Designing a minibinder against an Actinomycetes glutaredoxin-like protein

The surface this binder covers is a stretch of strand and neighbouring loops, flanked by helices, where a tyrosine, a tryptophan and a methionine lie among charged side chains. It belongs to a glutaredoxin-like protein from Actinomycetes, and the sequence used may be just one domain of it.

Target: MAAAAPGPWTPTAPLTLIGKPGCHLCDTVRTVVLALAEEFGVGVEEVSIRDHPDLAAAYGEMIPVTLLDGAVHDYWRIDADRLRAALVRRL

Starting binder, 92 residues: SRIVRNLKALLKEMEKEKGPAAEAIAKAIRKHISKVENVEFKSKEQEAEVFLKMARFLFRLAKEEARKNGMSKKRLDKYERLIKRAHDRLAQ

Predicted starting complex, target first:
């Protein structure tokens, strides 16, 4: 029985929303991402940099961040058409 | 190369700005250009990932310079927006 490895965070869903406490832009991004995730039937994992020091180090200046398959798709904002196009390319 | 063109465009914008933060950012951009000017990227995605690493460095540098030199939040936001725009053009 090992504690959950303290190593780097890894995605558990195709889409990841990285946020932080008090992040007012996060709600706008979440709305778009969840709508498209539902449209394409893909999972979304929401994580906070408060809980993940490695994510805070990597992305703290860029919150909110949207990852697709672990790679940065966009940050600070989201464009629904661009995300849709990326999801189409995944098929 | 697309990354070099984007970095040069960003450099031109930063060279219009005054102050030690703008000078530090411009210096870092020139160094990044040197590192990638002869690199052949295999995909837009690879190129954008390399730029993302550079952008993270530049965001961190801008914030540190703002703390040291008392730069306004408005000016810091401007520099961060310029850096993101350059990344957005490359990621498209």
């Amino acid at each position: 029985m090992a504690a959950a490895a303290p190593g780097p965070w890894t995605p558990t869903a195709p889409l990841t929303l990285i946020g932080k406490p008090g992040c007012h832009l996060c709600d706008t991004v979440r709305t778009v991402v969840l709508a498209l995730a539902e449209e394409f039937g893909v999972g979304v994992e929401e994580v906070s940099i408060r809980d993940h020091p490695d994510l805070a180090a990597a992305y703290g200046e860029m919150i909110p961040v949207t990852l697709l398959d672990g790679a940065v798709h966009d940050y600070w904002r989201i464009d629904a058409d661009r995300l849709r196009a990326a999801l189409v390319r995944r098929l | 190369s697309r990354i070099v063109r984007n970095l040069k465009a960003l450099l031109k914008e930063m060279e219009k700005e005054k102050g030690p933060a703008a000078e530090a950012i411009a210096k870092a951009i020139r160094k990044h250009i040197s590192k990638v000017e002869n690199v052949e990227f295999k995909s837009k995605e690879q190129e954008a990932e390399v730029f993302l690493k550079m952008a993270r460095f530049l965001f961190r540098l801008a914030k540190e310079e703002a703390r040291k030199n008392g730069m306004s939040k408005k000016r810091l936001d401007k520099y961060e927006r310029l850096i993101k725009r350059a990344h957005d053009r490359l990621a498209q």

Nothing here has been assayed; the structures and all effects on binding are a model's predictions.

The binder meets the target with its third and fourth helices. At the start, helix 3 lies against target A58, E61 and M62 and reaches V72, Y75 and W76, while helix 4 runs along target D74 through R77. Each candidate is made from the best design so far, called the baseline, and compared with it.

1. E80L is expected to be a much stronger binder. Position 80, on helix 4, rests against target W76 both before and after the edit, and leucine probably makes a better neighbour for the indole ring than a carboxylate that prefers water. Nearby contacts shift too: binder L52 reaches target Y75, binder K63 hydrogen-bonds to the backbone of target E61, and target R77 trades its salt bridge from binder D88 to D77. Binder R60 gives up a hydrogen bond to the target backbone. E80L enters the baseline.

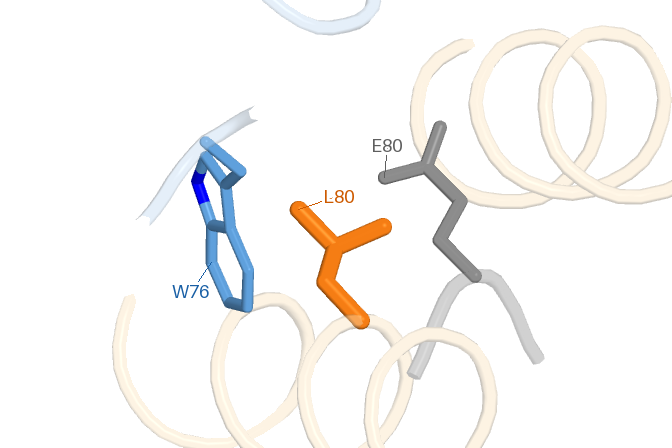
E80L beside target W76, with the old side chain in gray, the new one in orange and the target in blue. Only one of the repeated predictions is pictured each time, with dashes for its possible hydrogen bonds; the text counts only contacts that most of the models share.

2. F59L brings a large predicted loss. In the baseline, this helix 3 phenylalanine sits against target M62, Y75 and W76, and with leucine the model cannot place the binder reliably. Leucine is hydrophobic too, so the size and flat shape of the ring likely matter. F59 stays.

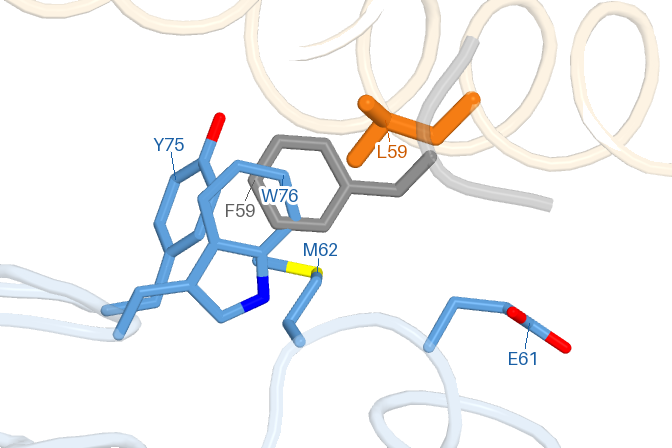
F59L among target E61, M62, Y75 and W76.

3. F59R/R75K/H87I is expected to be a far weaker binder, and no convincing complex emerges. A charge replaces the ring facing target M62, Y75 and W76, while on helix 4 isoleucine cannot supply the hydrogen bond that H87 makes to target Y75. Binder R75, also on helix 4, has no consistent target partner. That makes the other two edits the likelier causes, and none is kept.

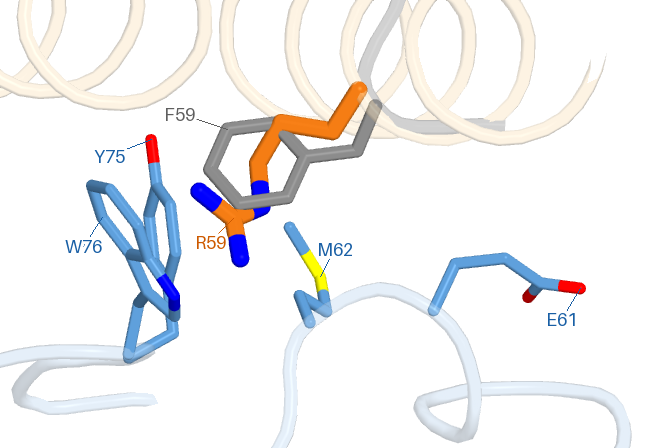
F59R laid onto the earlier design's pose, with target E61, M62, Y75 and W76.

4. For R81W/H87I/A91D, all on helix 4, the predicted loss is large. In the baseline, R81 leans on target W76, H87 hydrogen-bonds to target Y75, and A91 just grazes target R82. An aspartate near that arginine looks reasonable on paper, but the binding mode is too uncertain to show whether they pair. The candidate is dropped without singling out a culprit.

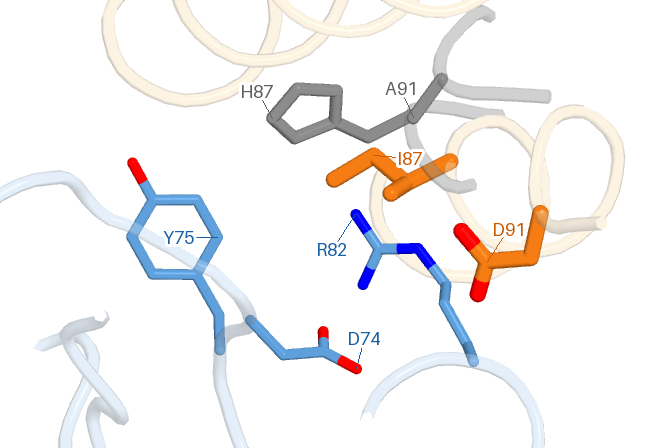
H87I and A91D near target D74, Y75 and R82.

5. L76V/L82M/A91H gives a predicted gain. Of these helix 4 positions, 76 and 82 make no lasting contact with the target before or after. Histidine at 91 lies against target R82, which alanine hardly reaches, and the salt bridge between binder D77 and target R77 disappears. The fuller contact at 91 is a plausible explanation, although this candidate cannot separate the edits. All three join the baseline.

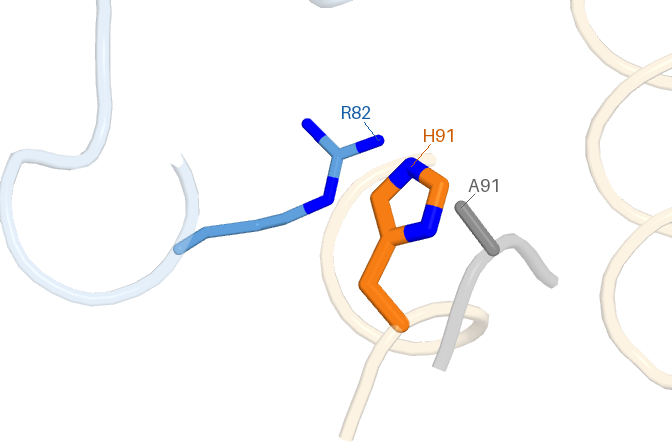
A91H next to target R82.

6. F59Y is expected to be a much weaker binder. The edit only adds a hydroxyl to the ring that meets target M62, Y75 and W76, yet the model no longer settles on a complex. Perhaps the site lacks room for that group, or buries it without a hydrogen-bonding partner. The baseline keeps phenylalanine.

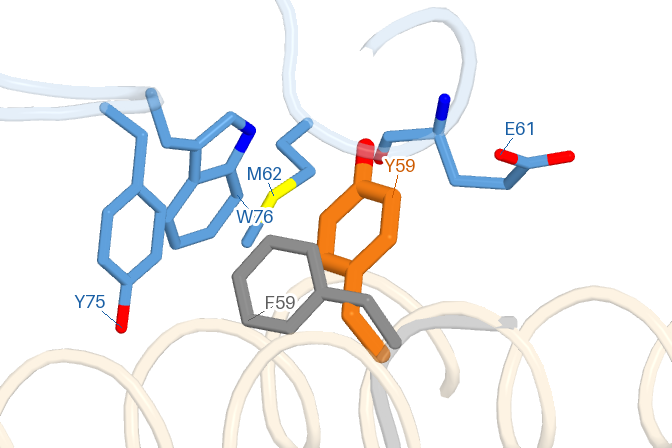
F59Y superimposed on the earlier pose, with target E61, M62, Y75 and W76.

7. R56K/R60A/K84M comes out as a large predicted loss. On helix 3, R56 normally hydrogen-bonds to the backbone of target A58 and touches M62, while R60 forms a salt bridge with target E61. On helix 4, K84 pairs with target D74 and lies along Y75 and W76. Alanine and methionine cannot make those salt bridges, which may explain the result, but there is no dependable structure to check. The edits are discarded.

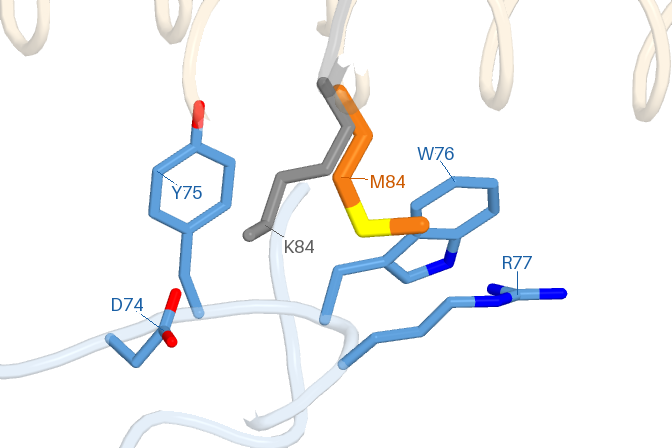
K84M overlaid on the earlier pose, near target D74, Y75, W76 and R77.

8. R60H alone is expected to make a far weaker binder, and its placement on the target becomes uncertain. Histidine is shorter than arginine and mostly uncharged at neutral pH, so it probably cannot maintain the salt bridge to target E61. This suggests that losing R60 could also account for much of the previous result. R60 is retained.

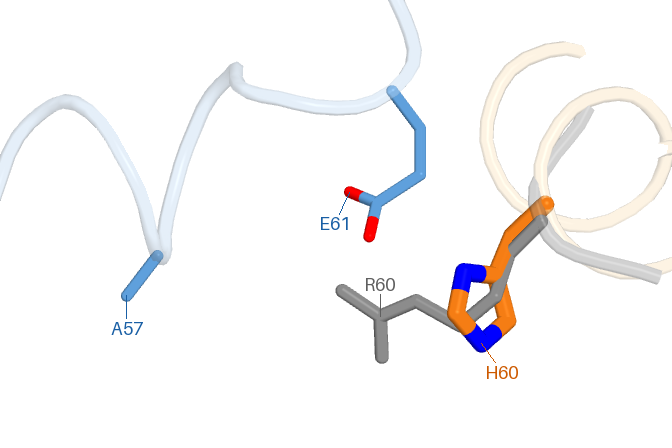
R60H laid onto the earlier pose, with target A57 and E61.

9. With F59K/R60I/K84Y, the model predicts a large loss and offers no trustworthy complex. The edits put a charge where the ring meets target M62, Y75 and W76, and remove the positive partners of target E61 and D74. Any of these could be enough, so little can be concluded about tyrosine at 84 itself. The baseline stands.

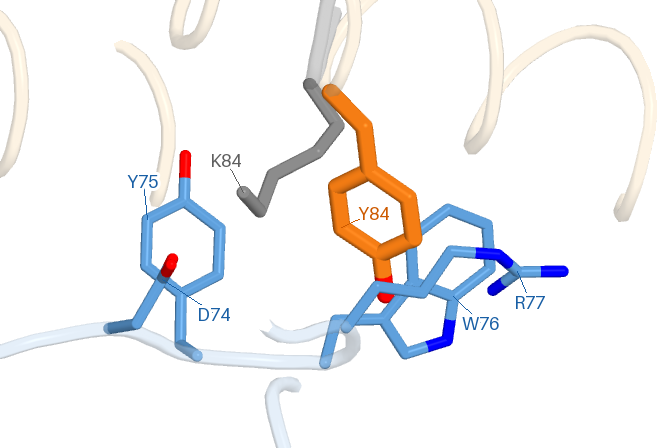
K84Y set into the earlier pose, beside target D74, Y75, W76 and R77.

10. K63R/R81K/H87I is expected to be a much weaker binder. In the baseline, K63 on helix 3 hydrogen-bonds to the backbone of target E61, R81 touches target W76, and H87 engages target Y75. The first two edits preserve charge, whereas the third removes a polar ring, making H87I the natural suspect. The new contacts cannot be read with confidence, and nothing carries forward.

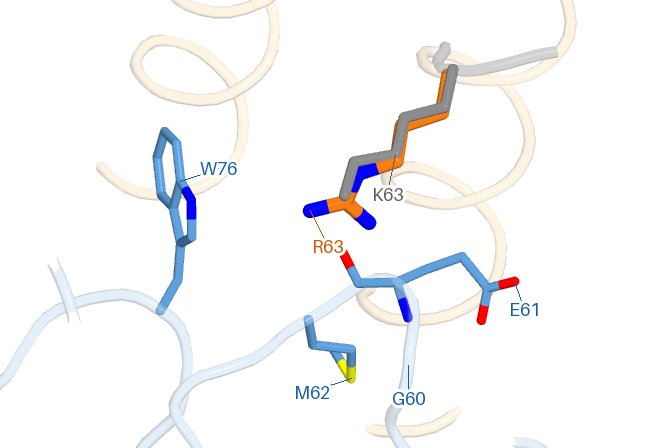
K63R overlaid on the earlier pose, with target G60, E61, M62 and W76.

11. E45K/K63R/R81K leaves predicted binding about unchanged. Position 45, on helix 3, has no stable target contact with either residue. Binder R63 keeps the backbone hydrogen bond to target E61 and adds a salt bridge to it, with no evident net benefit. Binder K81, like the arginine it replaces, touches target W76 near the positive R77. Since K63R and R81K are tolerated here, H87I probably drives the loss in candidate 10. The baseline stays as it is.

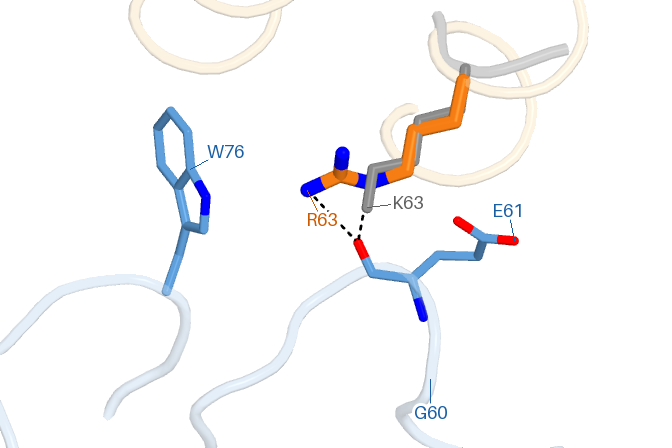
K63R alongside target G60, E61 and W76.

12. F59W produces a large predicted loss. Tryptophan still meets target M62, Y75 and W76 and also reaches E61, while binder R60 stops lying against that glutamate. Target R77 gains a salt bridge with binder D88 and has binder K84, in place of R81, as a like-charged neighbour. These contacts do not readily explain so large a loss, though the bulkier ring may disturb a close fit. Phenylalanine remains.

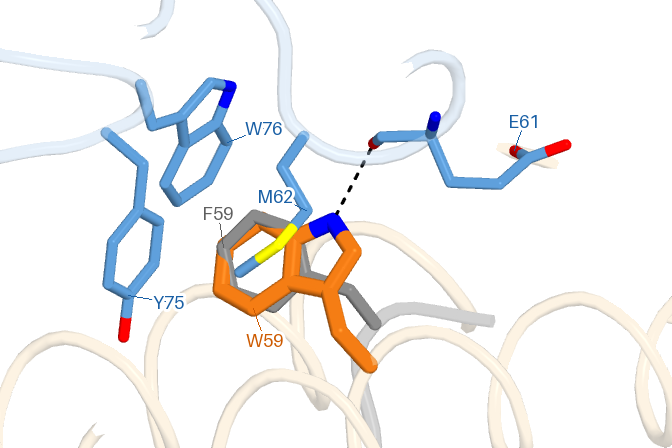
F59W among target E61, M62, Y75 and W76.

13. K84V is expected to be a far weaker binder, with no well-defined complex. Lysine seems to do two jobs here: its hydrocarbon stem lies along target Y75 and W76, and its charged tip pairs with target D74. Valine has neither the reach nor the charge, and its branched shape is also less suited to a helix. The edit is not kept.

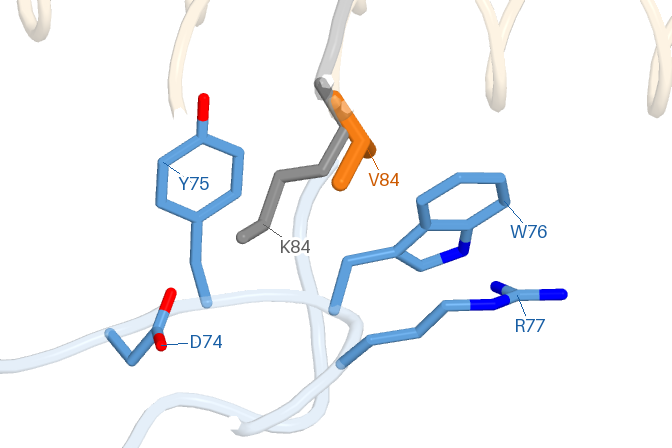
K84V superimposed on the earlier pose, with target D74, Y75, W76 and R77.

14. H87W gives a predicted loss, though a milder one. Tryptophan spreads over target V72, D74 and Y75 and hydrogen-bonds to D74 instead of Y75. Across the interface, binder R60 and K63 each give up part of their hold on target E61, and binder K84 comes close to the like-charged target R77. The larger ring may gain local contact at the expense of the overall fit, and H87 stays.

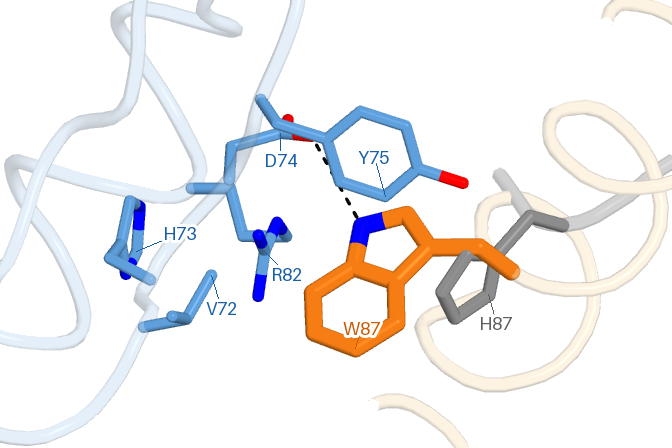
H87W against target V72, H73, D74, Y75 and R82.

15. R81K/K84R/H91N is expected to be a much weaker binder. K81 still touches target W76. R84 preserves the salt bridge to target D74 and adds a hydrogen bond to the Y75 backbone, but presses against the positive target R77. N91 loses the contact with target R82, and helix 3 loses its hydrogen bonds to the backbone of target A58 and E61. Because R81K is tolerated in candidate 11, suspicion falls on the other two edits. None is adopted.

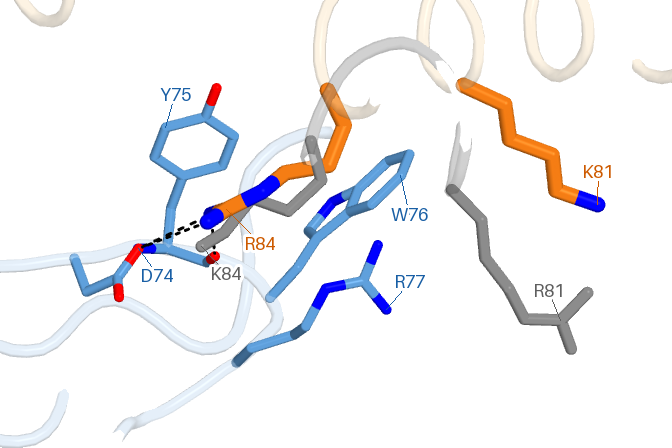
K84R and R81K with target D74, Y75, W76 and R77.

16. A55F/A62V/R81A yields a predicted gain. Alanine at 81 stays in contact with target W76 while removing a positive charge beside target R77, which may relieve repulsion. On helix 3, F55 only brushes target Y75, less firmly than the alanine it replaces, and position 62 has no regular target contact either way. Those two could act through the binder's own packing, so the credit cannot be assigned. All three enter the baseline.

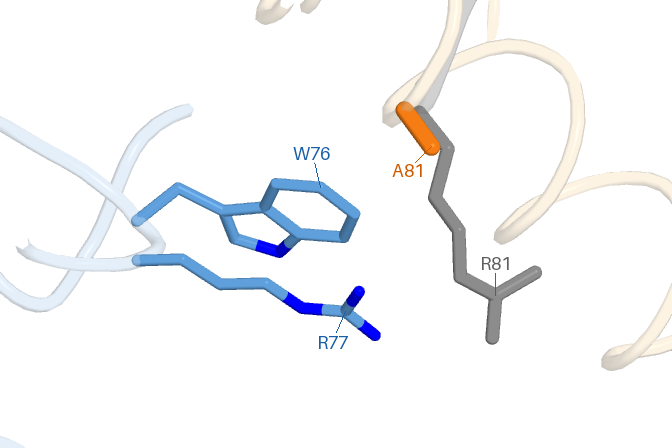
R81A beside target W76 and R77.

17. H91A results in a large predicted loss. It removes the histidine that rests against target R82, and the model becomes unsure where the binder sits. This isolated edit supports a role for H91 in the gain of candidate 5. Earlier baselines do form a modelled complex with alanine here, however, so that contact alone does not explain the size of the loss. H91 is kept.

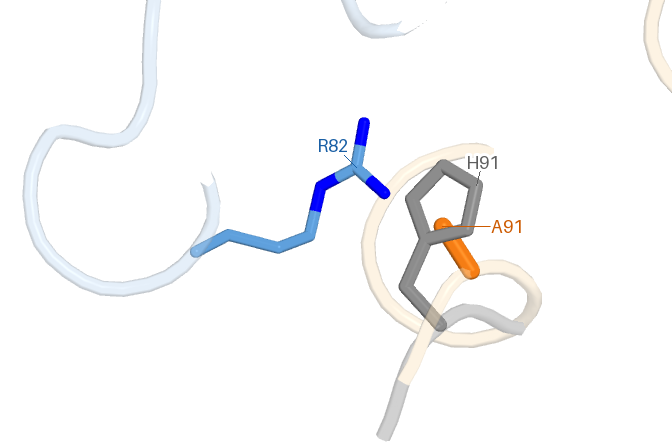
H91A laid onto the earlier pose, next to target R82.

The best design overall is candidate 16, which carries A55F/A62V/L76V/E80L/R81A/L82M/A91H and is expected to be a much stronger binder than the starting design.

Final sequence: SRIVRNLKALLKEMEKEKGPAAEAIAKAIRKHISKVENVEFKSKEQEAEVFLKMFRFLFRLVKEEARKNGMSKKRVDKYLAMIKRAHDRLHQ

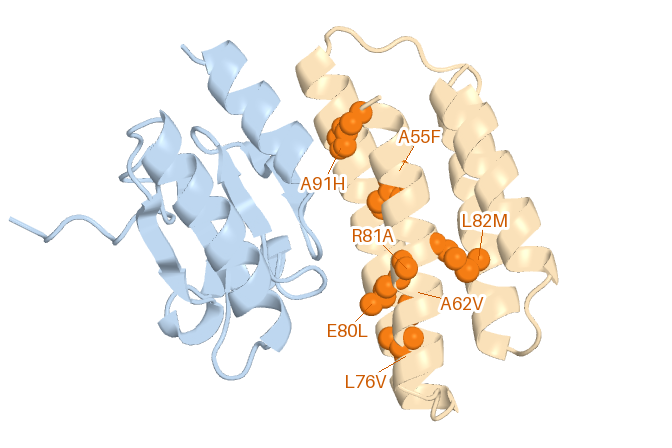
The whole final complex, with the target in pale blue, the binder in pale orange and the side chains that differ from the start as orange spheres.

The predictions favor a closely fitted nonpolar centre over target M62, Y75 and W76. That means phenylalanine at binder position 59, where leucine, tyrosine and tryptophan each bring a large predicted loss, and leucine rather than glutamate at 80. Alanine at 81 is compatible with target W76 and avoids a like charge near R77, although its benefit is seen only alongside other edits. Binder L52 and R56 also sit in the interface, but neither is tested alone.

Around that centre, the predictions favor long positive side chains facing the target's acids, with binder R60 at target E61 and binder K84 at target D74. Either lysine or arginine appears to serve at binder position 63. They also favor histidines at 87 and 91, against target Y75 and R82 respectively. The things to avoid are reshaping the ring at 59, shortening or neutralizing 60 and 84, and replacing either histidine. Added contact is a poor guide by itself, since tryptophan at 59 or 87 touches more of the target and is still expected to give a weaker binder.